Substitutions in a minibinder against a Sphingomonas VapC toxin

The target is a VapC family toxin from a type II toxin-antitoxin system of Sphingomonas. Its site spans helices, strands and loops, and presents both acidic and nonpolar side chains.

Target sequence: MVDSNVLIDVFNRDPQWLDWSRAQIQRLNDDGHELVVNHVIVAEIATNFSSVGEMRDMLDQLDIEILPLNEDVAFAAGRAFRDYRRAHRERDAILADFLIGGQAATLSAPILTRDQSLYRRYFPDLTLITPETHHG

Starting binder, a 70-residue minibinder: SFKEFFEALFGRMSDDDLWATLAELEARLAADPDPSQELKQAVKYARTHLRRRFEGSLEVQRRLFANAPQ

The predicted pose of the binder on its target:
């Protein structure tokens, strides 16, 4: 699963992270991995595009598939988020974060991200691909 | 491109034929210490086509993602 921050690095040509983020997408595709984003990630990148068609064309160029949410994933994410809110007074995570991590965890799919902190804390069994684990 | 070729090829297969093809391709991939790009892409797109066809099956989705990372 490709997190929004990696995609935004590519779309906005981030002067620090473009090379790393593009290299990881290319390497994972060349190694025969299926790259996916879910509907939450689509919502987070939507401001980079003027239409769904423009977004699909860009995702197709990167060989990234859209993976729909389903009720099992949404229910599991909602349950995990409720447990998080009961266990923590500070609200440094939102439901959208749990929908991304929750779907990846449900599928045992790795996450490619520059920001590992939420996933390490709340989804400790996920495989993470980060600048710390993979130097580009 | 490999994408266009394999999407056309696998799109025409029945479910049973595509499952059998994936099993054969995965066996070839596992046996090859230095697999060709063609073989890696064939496995990728066969898995993608099956994932799309069985979108409603969480068990199939997990199976097709569980072997993704190297």
């Amino acid at each position: 699963m490709v997190d929004s921050n990696v995609l935004i690095d590519v779309f906005n040509r981030d002067p620090q992270w473009l090379d790393w983020s593009r290299a990881q997408i290319q390497r994972l595709n060349d190694d025969g991995h299926e790259l996916v984003v879910n509907h939450v990630i689509v919502a987070e990148i939507a401001t980079n595009f003027s239409s769904v068609g423009e977004m699909r064309d860009m995702l197709d160029q990167l060989d990234i598939e859209i993976l729909p949410l389903n009720e099992d994933v949404a229910f599991a994410a909602g349950r995990a988020f409720r447990d998080y809110r009961r266990a923590h007074r500070e609200r440094d995570a939102i439901l959208a974060d749990f929908l991304i991590g929750g779907q990846a965890a449900t599928l045992s799919a790795p996450i490619l991200t520059r920001d590992q902190s939420l996933y390490r804390r709340y989804f400790p069994d996920l495989t993470l691909i980060t600048p710390e684990t993979h130097h580009g | 491109s490999f994408k266009e070729f394999f999407e056309a090829l696998f799109g025409r297969m029945s479910d049973d034929d595509l499952w059998a093809t994936l099993a054969e391709l995965e066996a070839r991939l596992a046996a090859d210490p230095d697999p060709s790009q063609e073989l890696k892409q064939a496995v990728k797109y066969a898995r993608t086509h099956l994932r799309r066809r069985f979108e409603g099956s969480l068990e199939v989705q997990r199976r097709l993602f569980a072997n993704a990372p190297q």

All structures and binding outcomes here are computed, not measured. Each variant is built on, and compared with, the incumbent, the best design so far. Substitutions are always in the binder, whose helices 1, 3 and 4 and C-terminal tail meet the site.

Carrying lysine 3 to glutamine and lysine 44 to glutamate, the binder is greatly impaired in predicted binding. In the starting design, Lys3 in helix 1 and Lys44 in helix 3 both form salt bridges with target Asp63, and Lys44 also hydrogen bonds to target Asn29. The variant cannot be placed reliably. Removing positive charge and adding negative charge beside an aspartate is a plausible cause, though the substitutions are not separated.

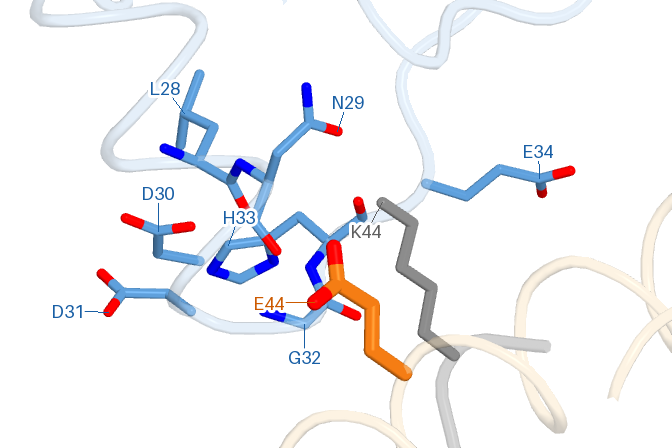
Lysine 44 to glutamate, overlaid on the earlier pose near target Asn29, Gly32 and His33, with the old side chain gray, the new one orange and target residues blue. Throughout, dashed lines are the polar contacts of just the one model drawn; the text goes by what most predictions agree on, which may be fewer bonds.

It seems from the prediction that the lysine 47 to arginine exchange's reverse, arginine 47 to lysine, binds the target more strongly than the incumbent. Arg47, in helix 3, has no lasting target contact, whereas lysine rests against target Glu34. Binder Thr48 gains a backbone hydrogen bond to that glutamate, while Thr48 and Arg51 stop packing against it. The slimmer side chain may fit better here, and Lys47 is carried forward.

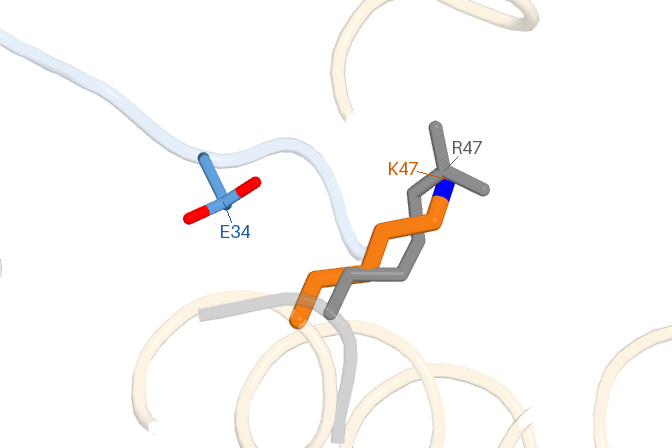
Arginine 47 to lysine, with target Glu34.

The model suggests that lysine 40 to aspartate leaves affinity much lower than before. Lys40, in helix 3, lies against target Asp31, which the short aspartate only grazes. Binder Gln37 also loses its hydrogen bond to the backbone of target Asp30. A carboxylate is probably unwelcome beside these acidic residues.

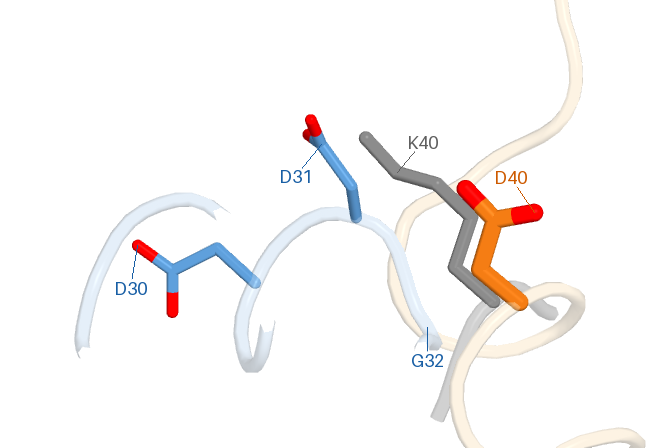
Lysine 40 to aspartate, with target Asp30, Asp31 and Gly32.

With lysine 3 to phenylalanine and proline 69 to lysine, predicted binding is severely impaired. In the incumbent, Lys3 pairs with target Asp60 and Asp63, and the tail residue Pro69 nestles against target Leu28, His33, Pro110 and Ile129. No dependable pose emerges for the variant. Either the lost salt bridges or a charge on a largely nonpolar patch could be responsible.

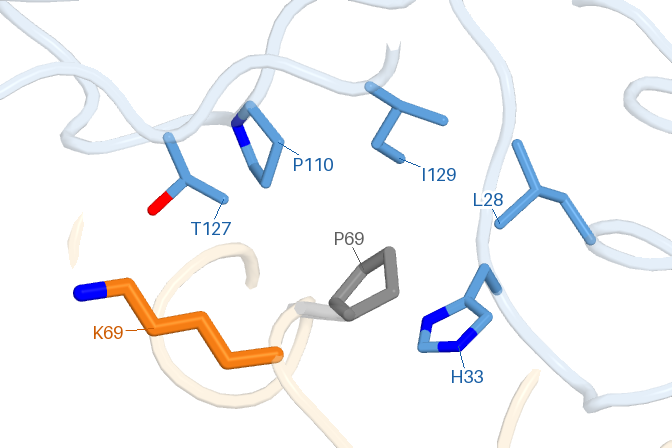
Proline 69 to lysine, with target Leu28, His33, Pro110 and Ile129.

The variant with glutamine 41 to threonine and asparagine 67 to methionine is expected to bind less strongly than the incumbent. Gln41, in helix 3, hydrogen bonds to the backbone of target Asn29, which the shorter threonine does not reach. In the tail, Asn67 skims target His33, whereas methionine packs against His33, Pro110 and Ile129. The new packing may not offset the lost bond and the contacts shed by binder Lys47, Ala68 and Pro69.

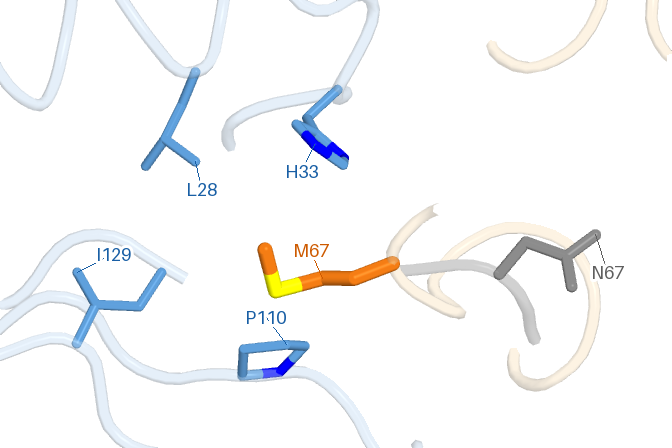
Asparagine 67 to methionine, with target His33, Pro110 and Ile129.

Glutamate 55 to glycine together with glutamine 70 to histidine leaves modelled affinity far lower. Glu55, in the loop before helix 4, leans on target Pro68, and the terminal Gln70 makes a backbone hydrogen bond with target His134. The variant's placement is uncertain. Glycine removes a packing side chain and may loosen the loop, but the histidine could also contribute.

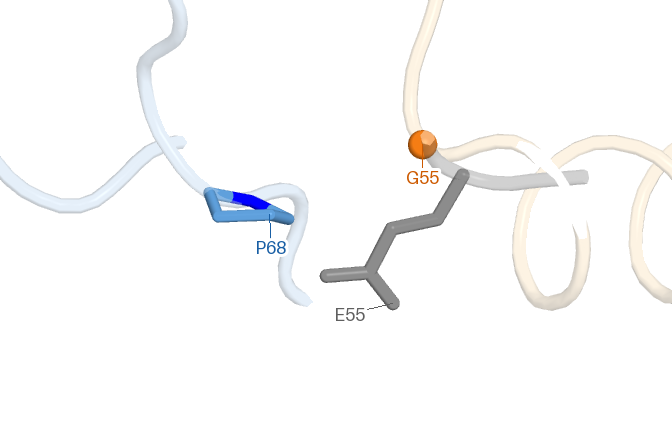
Glutamate 55 to glycine, with target Pro68.

Carrying leucine 58 to valine and glutamine 70 to tyrosine, the binder is improved in predicted binding. In helix 4, Leu58 contacts target Asp72, while valine only brushes target Asn70, Thr106 and Leu107. Tyr70 keeps the backbone bond with target His134, adds one with Arg27, and packs against His33, Pro110 and Ile129. Binder Pro69 trades some packing for a backbone bond with target His33. An aromatic ring covering this patch is the likelier source of the gain, although it is not tested alone. Both substitutions are carried forward.

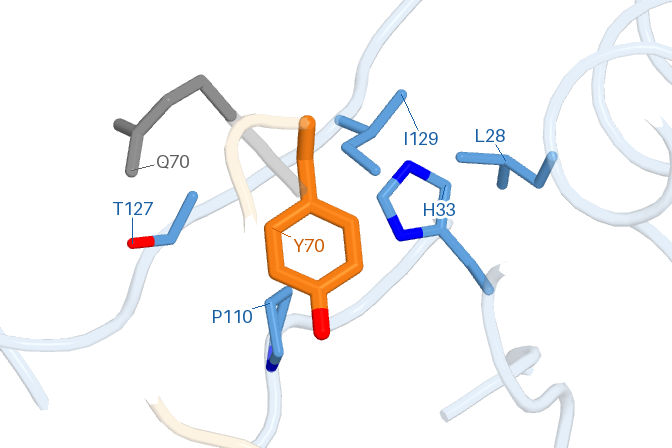
Glutamine 70 to tyrosine, with target His33, Pro110 and Ile129.

The variant with lysine 47 to arginine and tyrosine 70 to glutamine appears, by computation, to bind less strongly. Both positions revert to their starting residues. Arg47 leaves target Glu34, and Gln70 gives up the tyrosine's packing and backbone bonds, making only glancing contact with target Asp31 and His33. Binder Lys3 also loses its salt bridge with target Asp60. The result fits the earlier gains without dividing the credit.

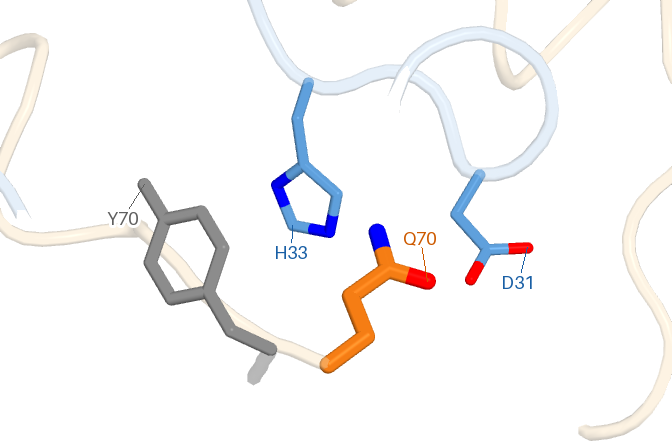
Tyrosine 70 to glutamine near target Asp31 and His33, with the earlier binder overlaid on the new pose.

The model suggests that arginine 51 to lysine with arginine 62 to leucine leaves affinity much lower. Arg51, in helix 3, forms a salt bridge with target Glu34 and lies against Leu67. Arg62, in helix 4, hydrogen bonds to the backbone of target Thr106 and lies against Leu107. The variant finds no well-defined position. Leucine cannot donate that side-chain bond and lysine has less reach than arginine, so either may matter.

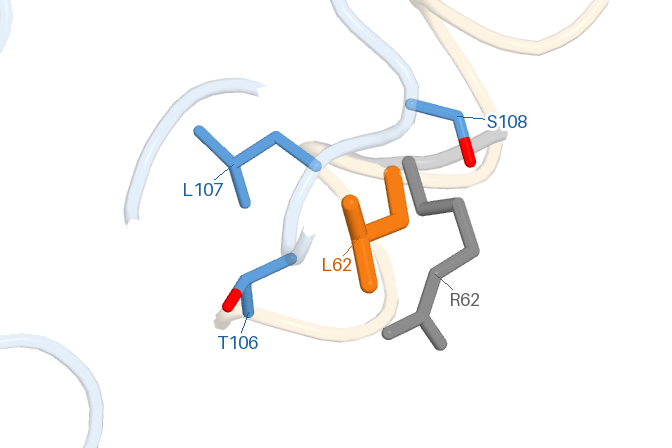
Arginine 62 to leucine, overlaid on the earlier pose near target Thr106, Leu107 and Ser108.

With lysine 3 to glutamate alone, the binder is greatly impaired in computed binding. The salt bridges with target Asp60 and Asp63 give way to a negative charge close to Asp63, and binder Tyr45 no longer packs against that aspartate. This points to a need for positive charge at position 3, consistent with the glutamine and phenylalanine variants.

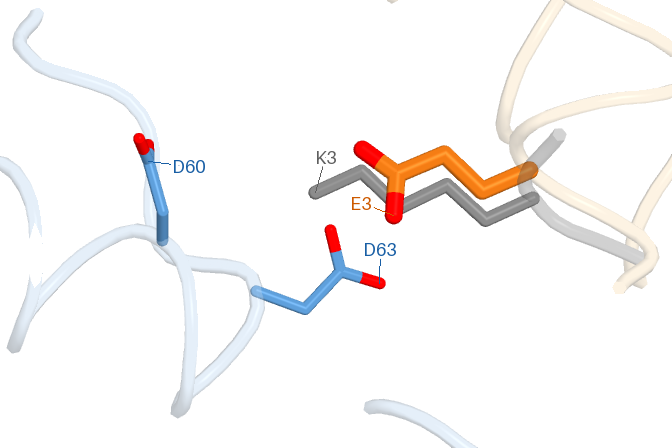
Lysine 3 to glutamate, with target Asp60 and Asp63.

The variant with glutamine 37 to asparagine and alanine 68 to arginine is predicted to bind about as strongly as the incumbent. In helix 3, the shorter Asn37 loses the hydrogen bond to the backbone of target Asp30. In the tail, where Ala68 scarcely meets target His33, arginine packs against it and bonds to the backbone of Asp31. Loss and gain may cancel, or both may be minor. The incumbent is retained.

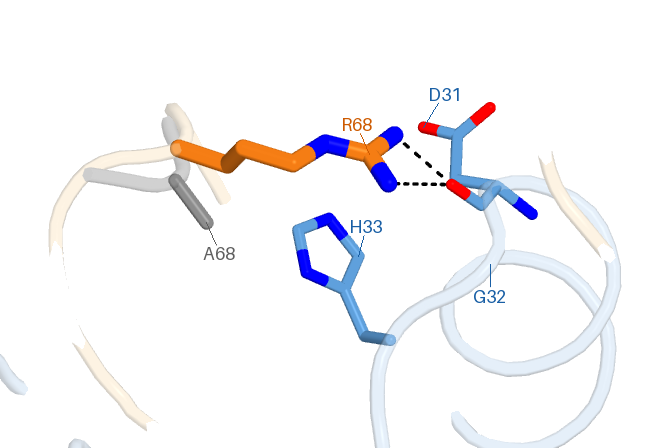
Alanine 68 to arginine, with target Asp31, Gly32 and His33.

Lysine 40 to glutamate leaves predicted affinity far lower than before. Glutamate still lies against target Asp31, but like charges replace the salt bridge that Lys40 makes in this incumbent. Binder Gln37 and Tyr70 lose their bonds with target Asp30 and His134, respectively. Since both acidic substitutions fare badly here, charge probably matters more than length.

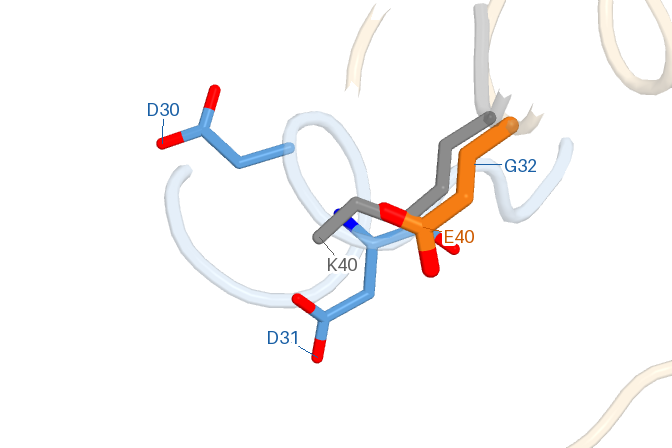
Lysine 40 to glutamate, with target Asp30, Asp31 and Gly32.

Carrying valine 58 to isoleucine, the binder is essentially unchanged in modelled binding. The extra carbon turns a light touch on target Thr106 and Leu107 into proper packing, yet brings no evident benefit, suggesting that this contact contributes little. Val58 stays.

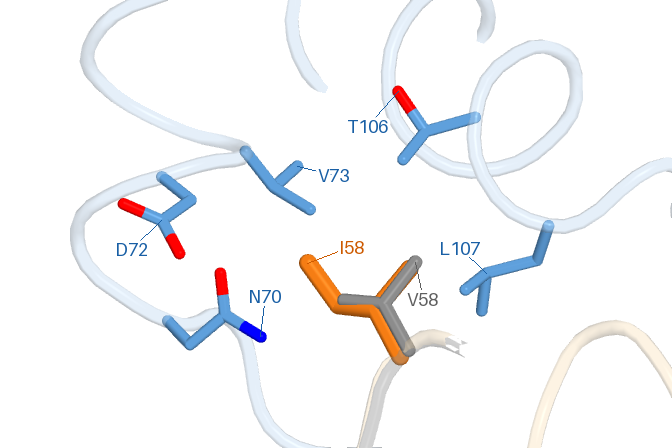
Valine 58 to isoleucine, with target Asn70, Thr106 and Leu107.

The variant with lysine 44 to arginine and valine 58 to tryptophan is expected to bind less strongly. Arg44 keeps the lysine's contacts and adds hydrogen bonds to the backbone of target His33 and Asp63. Trp58 spreads over target Asn70, Val73, Thr106 and Leu107. These additions do not explain the decline. A possible cause lies at target Glu34, which loses its packing with binder Lys47 and its backbone bond with binder Thr48.

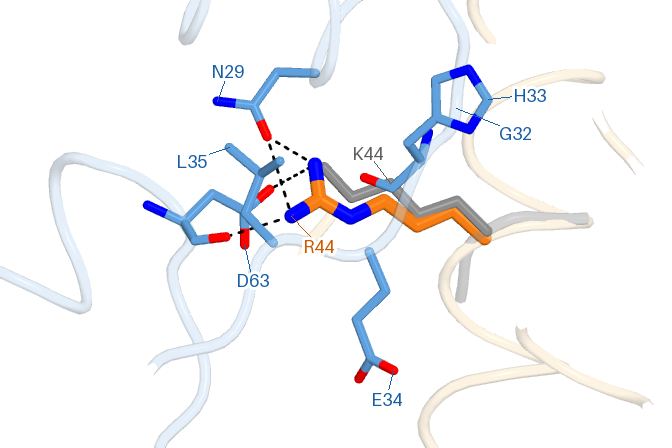
Lysine 44 to arginine, with target Asn29, His33, Glu34 and Asp63.

The model suggests that lysine 44 to arginine with phenylalanine 65 to leucine leaves affinity lower than the incumbent's. Phe65, in helix 4, covers target Val36, Leu107 and Ala109, whereas the smaller leucine meets only Leu67. Arg44 again extends to target Glu34, and the same Lys47 and Thr48 contacts disappear. The repetition suggests that arginine crowds its neighbors, but reduced nonpolar packing could also account for this result.

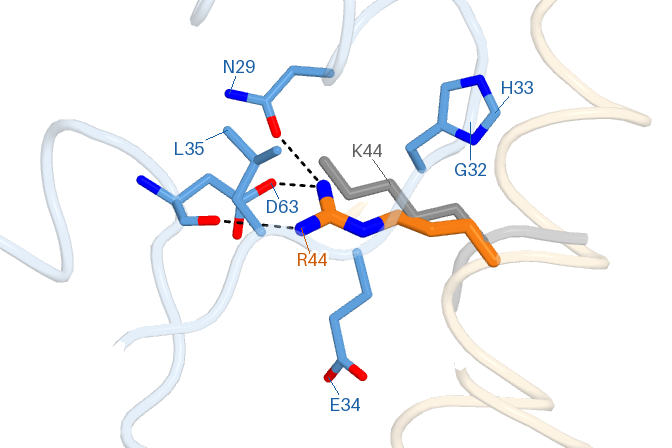
Lysine 44 to arginine, with target Gly32, His33, Glu34 and Asp63.

With tyrosine 45 to lysine and alanine 68 to serine, predicted binding is severely impaired. Tyr45, in helix 3, both hydrogen bonds to target Asp63 and packs against it, while lysine offers only a salt bridge. Ser68 gains a hydrogen bond to target His33, but binder Pro69 and Tyr70 lose backbone bonds with target His33 and His134. Either the missing ring or the disturbed tail may outweigh the new polar contacts.

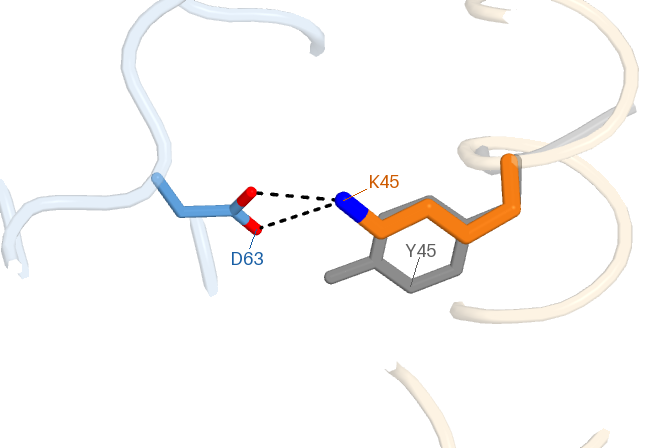
Tyrosine 45 to lysine, with target Asp63.

The variant with alanine 23 to glutamate and glutamate 55 to valine is predicted to bind more strongly than the incumbent. Position 23, in helix 2, has no persistent target contact with either residue, and Val55 rests on target Pro68 as glutamate did. The contacts therefore do not explain the gain. A nonpolar side chain may suit the proline, and less negative charge may suit the acidic site, but neither substitution is tested alone. Both are carried forward.

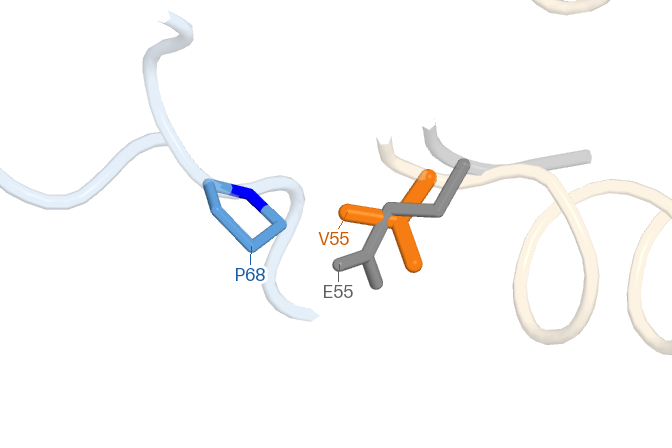
Glutamate 55 to valine, with target Pro68.

This variant is the best design overall, with a confidently modelled interface and far better predicted binding than the start. It differs from the starting binder by Glu23, Lys47, Val55, Val58 and Tyr70.

Final sequence: SFKEFFEALFGRMSDDDLWATLEELEARLAADPDPSQELKQAVKYAKTHLRRRFVGSVEVQRRLFANAPY

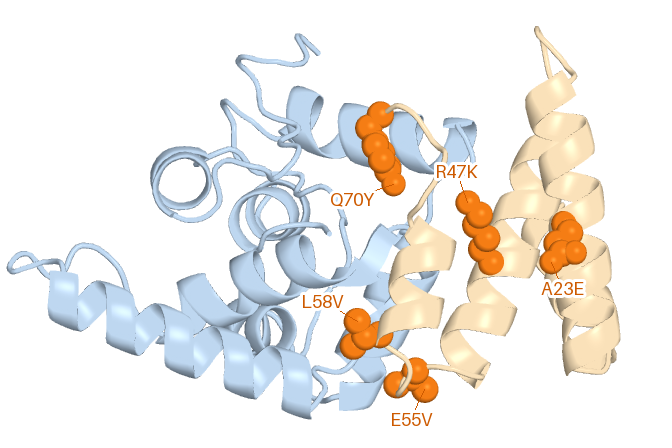
The final complex, with the target pale blue, the binder pale orange and the side chains that differ from the start as orange spheres.

The predictions favor a binder that meets this target's acidic residues with positive charge. The clearest cases, each supported by single substitutions, are Lys3 facing target Asp60 and Asp63, Lys40 beside target Asp31, and lysine rather than arginine at position 47 against target Glu34. Variants that alter binder Gln41, Lys44, Tyr45, Arg51, Arg62 or Phe65 all fare worse, though always with a second substitution. That weaker evidence favors keeping long hydrogen-bond donors at positions 41 and 62, basic residues at 44 and 51, a tyrosine against target Asp63, and an aromatic ring over target Val36, Leu107 and Ala109.

The favored designs also pair Pro69 with a terminal tyrosine covering target His33, Pro110 and Ile129, and keep a packing side chain on target Pro68. Valine and isoleucine serve about equally at position 58. The predictions argue most clearly against acidic residues at positions 3 and 40, and they caution against bulkier side chains or new polar contacts that come at the expense of existing interactions around target Glu34 or along the binder's tail.